# Shaping a minibinder against Cse2/CasB

The target is the bacterial type I-E CRISPR-associated protein Cse2/CasB.

Target sequence: MSMDMPFDCGRVRARFDSDALNNGDRAALRHAAKPSDMELLPGLYRLFPGLDTGEPHHRIAYLLPYARHDANAKPLGAQLAAAKISETRVLLVARSDSPTDIEQLRRLLRQLDTALDWKAFGKLLWDWDEFSKRKLVKDYYLAKFSPAKGAE

Starting binder sequence: GKSVLELIFILSLAVEEGKETEANPKVLAEDVDEVIRFAKDQIEKLKKHIKNNPVTKEQLKAAEKVIKKAEAEVKRLEKLKAEKEAEEAAQ

Computed backbone of the complex, before any changes:
Amino acid sequence: MSMDMPFDCGRVRARFDSDALNNGDRAALRHAAKPSDMELLPGLYRLFPGLDTGEPHHRIAYLLPYARHDANAKPLGAQLAAAKISETRVLLVARSDSPTDIEQLRRLLRQLDTALDWKAFGKLLWDWDEFSKRKLVKDYYLAKFSPAKGAE
Amino acid sequence: GKSVLELIFILSLAVEEGKETEANPKVLAEDVDEVIRFAKDQIEKLKKHIKNNPVTKEQLKAAEKVIKKAEAEVKRLEKLKAEKEAEEAAQ
Repeated sequence: MSMDMPFDCGRVRARFDSDALNNGDRAALRHAAKPSDMELLPGLYRLFPGLDTGEPHHRIAYLLPYARHDANAKPLGAQLAAAKISETRVLLVARSDSPTDIEQLRRLLRQLDTALDWKAFGKLLWDWDEFSKRKLVKDYYLAKFSPAKGAE
Repeated sequence: GKSVLELIFILSLAVEEGKETEANPKVLAEDVDEVIRFAKDQIEKLKKHIKNNPVTKEQLKAAEKVIKKAEAEVKRLEKLKAEKEAEEAAQ
């Protein structure tokens, strides 16, 4: 049973950029090989001070260095479609087991080099499950077939 | 767990990603390495599944075919990774 997210990921993203972390912390978070490696990094605990961190925090911290925050950003799936990321790459995220799915997602964010609405995106990462993956796929195809998108 | 058909499909997607990676001139050695690791993991998952679970004769044939394709793709990607490592080291 999932629990409500006790923080605003937009604020967590701002904390990532702030003096709460030093450049070594940011580099270590950026270069972690897998989400579980976050447990060994001081930056995780500086991002979520005083919290009993677990897998949802690891997923968020793992992706956090690879996208800026913009409350007006389009959903990730729509941005992937706009950037012409192949259906193959999107389906690999949706069909892979954890943590491989999140590792695949980070590769997409690194390639995209974009901003996301971290408040909304953080909620998808917090309750990362089949519903979250279906939303990603749905947003992708909705944008791909949208009349406004079709101007590309 | 995932069915044998799902595992075959996922591995076929990994092969397609490998081909996309080979076609991308901007890819970094790190990116190629991640694609290789994913493909190898999916190969091992499918091999383990067909070893440990009943599958039809048709499913076994399909699984072995995609495994061979994926192993060949991994070999091409390993060569690509080495080339990219050399290029990056020279910069």

Every structure here is computed, and the effect of each substitution is inferred from a prediction of the interface rather than measured.

## Helix 1 and the acidic face of helix 2

True or false: E17L with D31T weakens the binder? True, predicted binding becomes far weaker. The binder's E17, in helix 1, lies against target R89 and L92 and forms salt bridges with R89 and R107, while its D31, in helix 2, pairs with target R110. Removing two negative charges opposite these arginines may be costly, but the mutant cannot be placed reliably on the target, and neither substitution is tested alone.

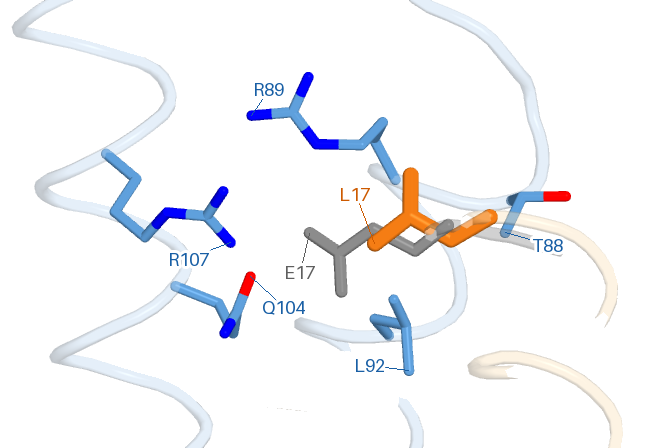
Binder E17L beside target T88, R89, L92, Q104 and R107, with the old side chain gray, the new one orange and target residues blue. Dashes in these pictures mark polar contacts in a single prediction; the discussion ignores those that don't recur across predictions.

L13Y with E30Y would impair recognition of the target. True? Yes, predicted recognition suffers badly. The binder's L13, in helix 1, nestles against target T88, L91 and L92, and its E30, in helix 2, pairs with target R110. The mutant has no dependable bound structure, so we can only infer that one tyrosine crowds the leucine patch or that the other costs a useful charge.

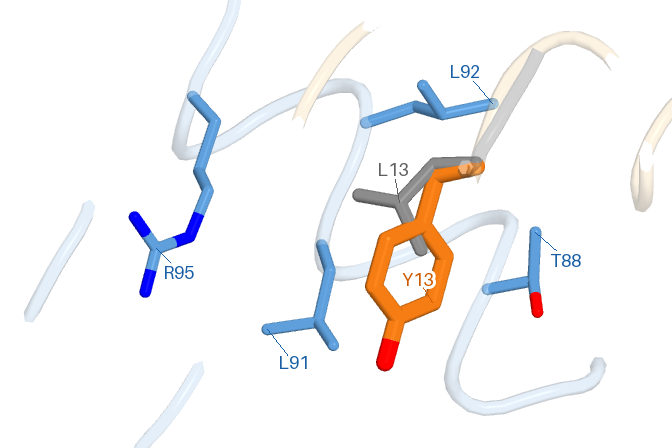
Binder L13Y, overlaid on the earlier design's pose, near target T88, L91, L92 and R95.

Can you tell whether K2E with F38P tends to improve or spoil binding? It is predicted to spoil it severely. The binder's loop residue K2 forms a hydrogen bond to the backbone of target R95 and a salt bridge with D97. Its F38, in helix 2, rests on target L92 and T100. No clear docking emerges, but glutamate could repel target D97, and proline, which lacks a backbone amide hydrogen, could disrupt the helix.

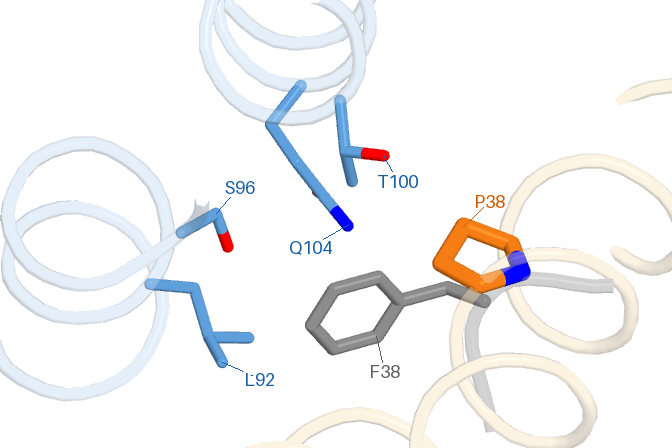
Binder F38P, overlaid on the earlier pose, near target L92, S96, T100 and Q104.

## Along helix 1

True or false: F9M, A14P and E16Y together make a weaker binder? True, and by a wide predicted margin. All three sit in binder helix 1, where F9 leans on target R95, A14 grazes target L92, and E16 meets target T88. The new contacts are uncertain. A proline in the middle of this helix is a natural suspect, though the other substitutions may contribute.

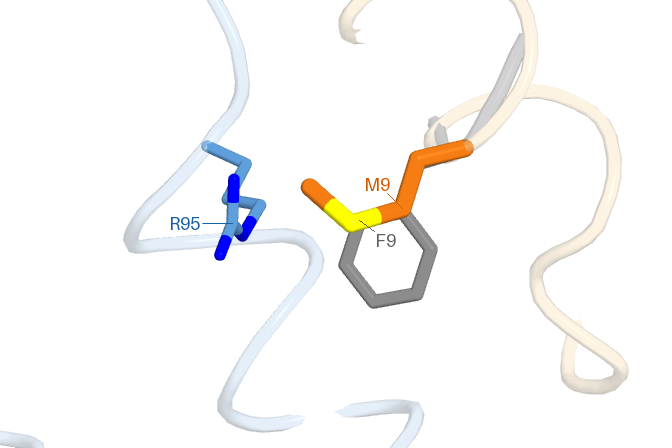
Binder F9M, overlaid on the earlier pose, beside target R95.

Suppose we claim that K2Y, E16T and E17M would impair recognition. Does that hold? It does, with a steep predicted decline. The binder gives up the charge that pairs K2 with target D97 and the one that pairs E17 with target R89 and R107. Opposite target T88 it acquires threonine, a relatively poor helix former. With no trustworthy complex to inspect, these possible costs cannot be separated.

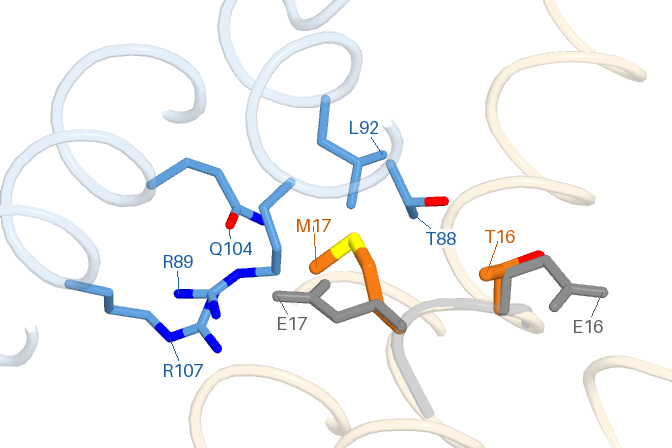
Binder E17M and E16T, overlaid on the earlier pose, near target T88, R89, L92, Q104 and R107.

Would you expect F9Y with E22L to improve or spoil binding? The prediction is that it improves. The binder's Y9 lies against target R95 as phenylalanine did, keeping an aromatic ring that suits arginine's flat, charged end and adding a hydroxyl. Binder position 22, further along helix 1, makes no lasting target contact before or after. Elsewhere, binder D31 gains packing against target R107, and binder E17 loses its packing against target R89. These shifts do not clearly explain the gain, and neither substitution can claim it alone. Both are carried into the working design, the best so far, on which the next mutant is built.

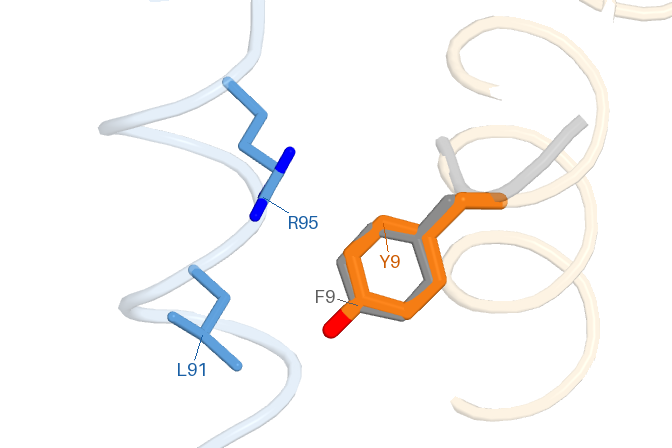
Binder F9Y beside target L91 and R95.

True or false: adding Y9K, E17Q and E20Y weakens binding? True, predicted binding falls sharply, leaving no credible bound arrangement. In the working design, binder Y9 rests on target R95, E17 pairs with target R107, and E20 forms a hydrogen bond with target S86. Lysine would bring a positive charge toward an arginine, glutamine cannot form a salt bridge, and tyrosine may not reproduce the hydrogen bond. Any of these could matter.

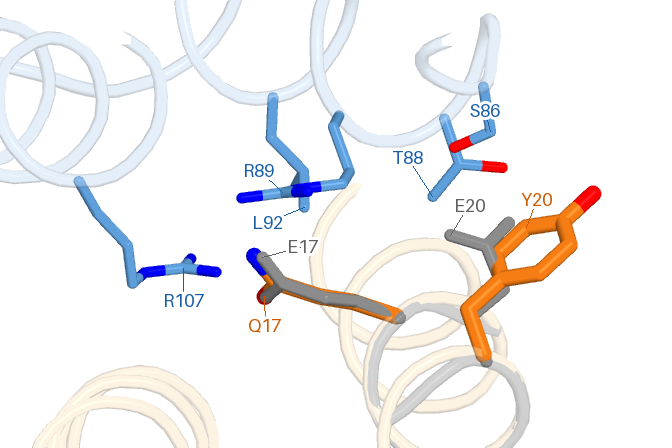
Binder E17Q and E20Y, overlaid on the earlier pose, near target S86, T88, R89, L92 and R107.

## Around the target's L91 and L92

L13V, E17S and E30M would impair recognition. Is that so? It is, and the predicted loss is large. Valine may be too short to cover target T88, L91 and L92 as binder L13 does, and serine offers little to replace binder E17 against target L92. The charges that paired binder E17 and E30 with target R107 and R110 also disappear. These remain inferences, since the mutant's placement is unresolved.

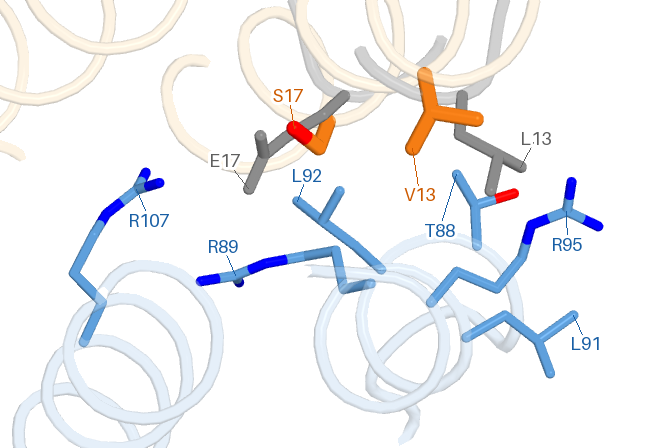
Binder L13V and E17S among target T88, R89, L91, L92, R95 and R107.

Do K2D, L13F and F38L tend to help binding or harm it? They are predicted to harm it greatly, and no convincing complex forms. Binder positions 13 and 38, which both touched target L92, stay hydrophobic but change shape, so the fit may suffer. Aspartate at binder position 2 could also turn an attraction to target D97 into repulsion.

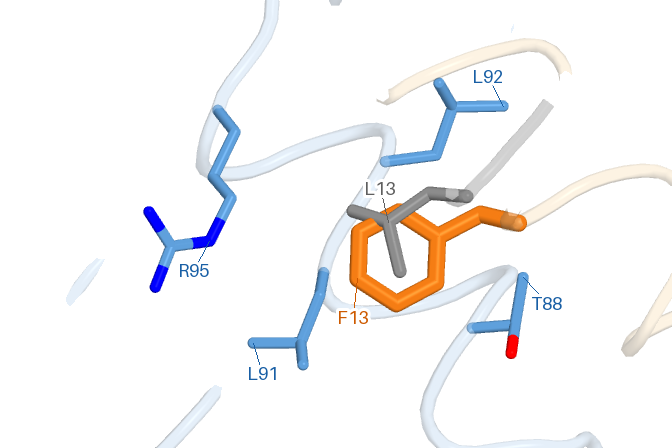
Binder L13F beside target T88, L91, L92 and R95.

True or false: I10W with F38V makes a weaker binder? True, it is predicted to be much weaker. The binder's I10, in helix 1, sits against target R95, while its F38 covers target L92 and T100. Tryptophan might overfill the first site and valine underfill the second, although the mutant's position is too uncertain to confirm either.

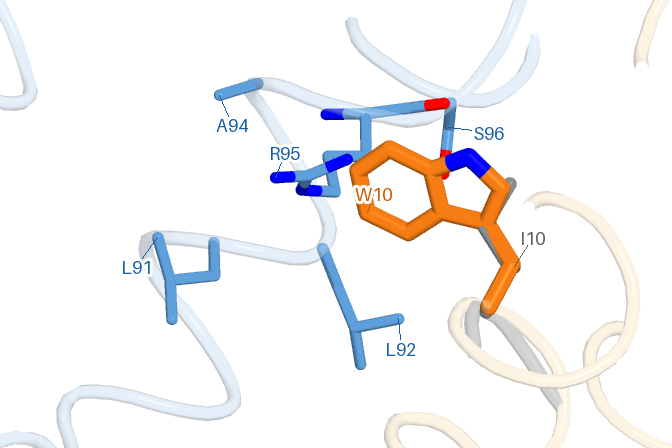
Binder I10W, overlaid on the earlier pose, near target L91, L92, A94, R95 and S96.

Is it true that L13H with E16P would impair recognition? Yes, modelled recognition deteriorates drastically, and the binder finds no reliable seat. Binder E16 only brushes target T88, so proline probably threatens the helix more than it does any contact. Histidine replaces binder L13 with a polar ring opposite target L91 and L92, which is likely a poor match for their hydrocarbon side chains.

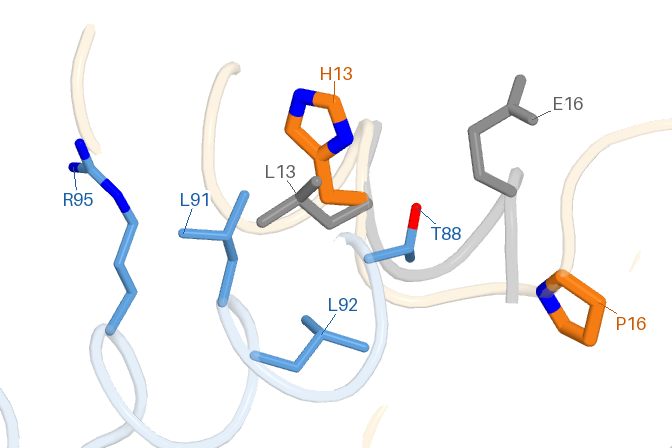
Binder L13H and E16P, overlaid on the earlier pose, near target T88, L91, L92 and R95.

## The target's T88 and nearby arginines

What about E16S alone: does it improve or spoil binding? It is predicted to spoil it, though less drastically. The binder's new serine packs against target T88, which glutamate scarcely reached, while binder D31 loses its packing against target R107. A closer local contact therefore need not make a better design. One possible explanation is that serine supports a helix less well than glutamate.

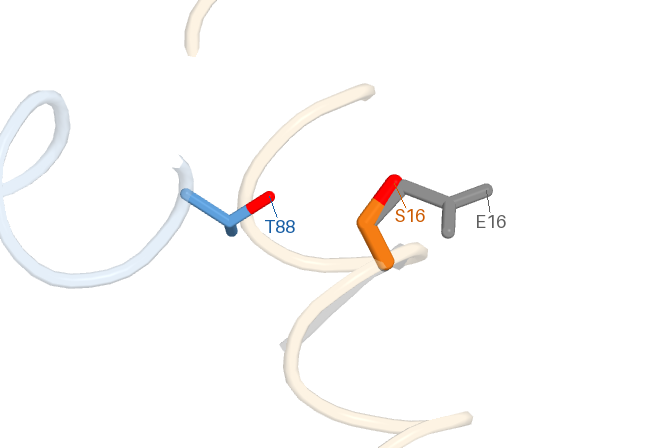
Binder E16S beside target T88.

True or false: E16K, V27I and F38M together weaken the binder? False, predicted binding becomes stronger. Binder K16 only skims target T88, as glutamate did, and lysine is also comfortable in a helix. Binder position 27, in a loop, has no persistent target contact with either side chain. The flexible M38 keeps the contact with target T100 but gives up phenylalanine's contact with L92.

Elsewhere, binder K2 gains packing against target D97 and binder E17 regains it against target R89, while binder D31 loses it against target R107. The interface may be settling differently, but no single substitution can be credited. All three join the working design.

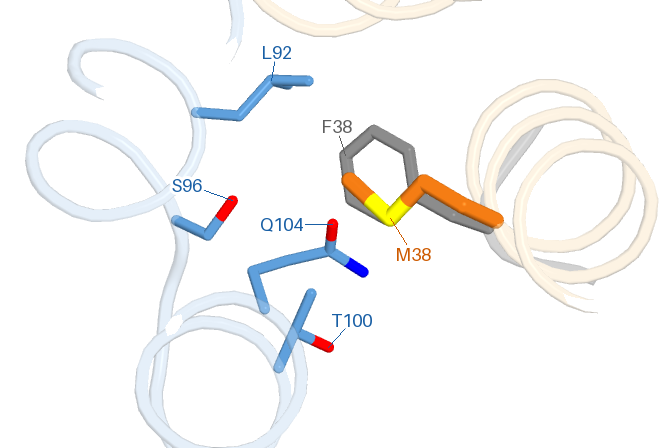
Binder F38M beside target L92, S96, T100 and Q104.

E17I would impair recognition. True? Not true, predicted recognition stays about level. The binder loses its salt bridges from this position to target R89 and R107, but isoleucine still lies against R89 and L92 and adds T88. Binder K16 also settles against target T88, while binder E20 loses a hydrogen bond to it. Added packing plausibly offsets the lost polar contacts, which cautions against blaming earlier losses on the charge of E17 alone. The working design keeps glutamate.

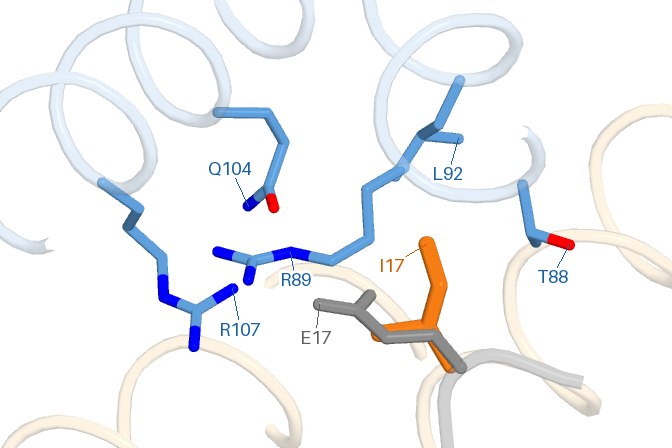
Binder E17I among target T88, R89, L92, Q104 and R107.

Would you say K2E, E17A and E30A improve or spoil binding? They spoil it, according to the prediction. Binder E2 now puts a negative charge near target D97, losing lysine's salt bridge and its hydrogen bond to the target R95 backbone. Binder A17 hardly reaches target T88, R89 and L92, and A30 no longer pairs with target R110.

The effects spread: binder E20 loses its hydrogen bond to target T88, and binder E34 loses packing with target R107 and a salt bridge with R110. New packing by binder K16 on target T88, and by binder T21 and D31 on target R107, apparently does not compensate.

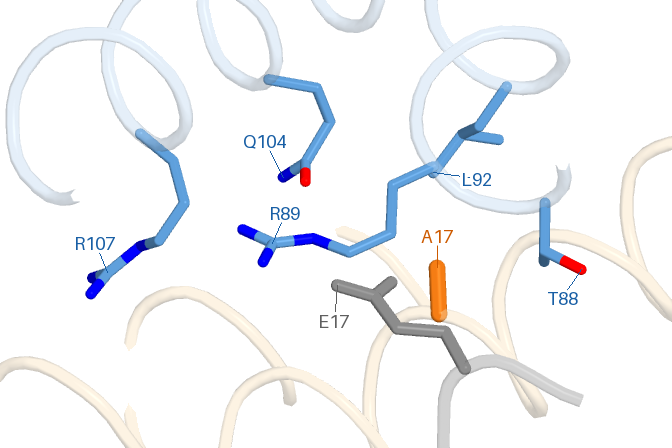
Binder E17A among target T88, R89, L92, Q104 and R107.

True or false: D31E makes a weaker binder? False, it is predicted to make a stronger one. Aspartate at this position in binder helix 2 pairs with target R110, whereas glutamate pairs with both R107 and R110. The charge is unchanged, so the likely advantage is the reach of one extra methylene group. This substitution is tested alone, so the gain belongs to it, and it is kept.

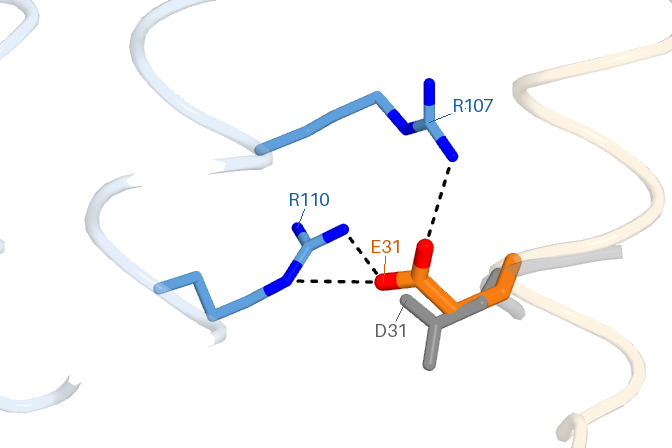
Binder D31E beside target R107 and R110.

## The whole interface

That mutant is the best design overall, carrying F9Y, E16K, E22L, V27I, D31E and F38M. It is predicted to be far better than the starting binder, and its interface is modelled with confidence.

Final binder sequence: GKSVLELIYILSLAVKEGKETLANPKILAEEVDEVIRMAKDQIEKLKKHIKNNPVTKEQLKAAEKVIKKAEAEVKRLEKLKAEKEAEEAAQ

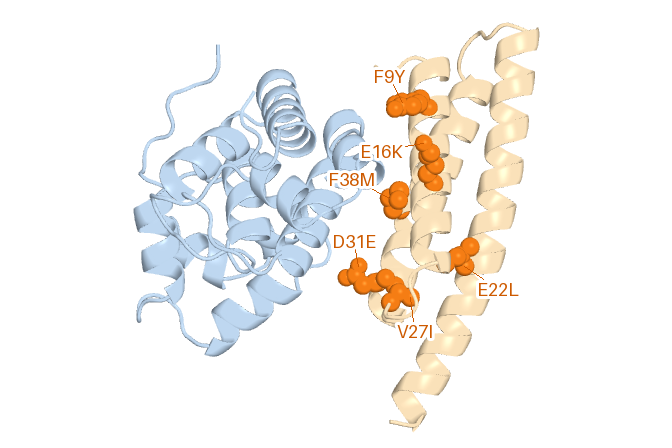
The whole final complex, with the target pale blue, the binder pale orange and side chains that differ from the start as orange spheres.

So what does this target want from a binder? The predictions favor a hydrophobic center surrounded by complementary charges. At the center, binder L13 covers target T88, L91 and L92, and every mutant replacing it fares far worse, though always alongside other substitutions. The binder's aromatic Y9 and aliphatic I10 rest on target R95, and in the final complex its flexible M38 meets target L92 and Q104.

Around that center, the predictions favor acidic side chains long enough to reach both target R107 and R110, as binder E31 and E34 do. They also favor a positive K2 opposite target D97, and the best design retains E20 for hydrogen bonds with target S86 and T88. Binder position 17 accepts glutamate or isoleucine, both of which reach target R89 and L92, while position 16 seems to prefer a good helix former to a close contact.

The predictions argue against serine at binder position 16. On the less direct evidence of combined substitutions, they also discourage prolines within the binder's helices, an acid at position 2, lysine at position 9, tryptophan at position 10, and any change to the size or polarity of L13.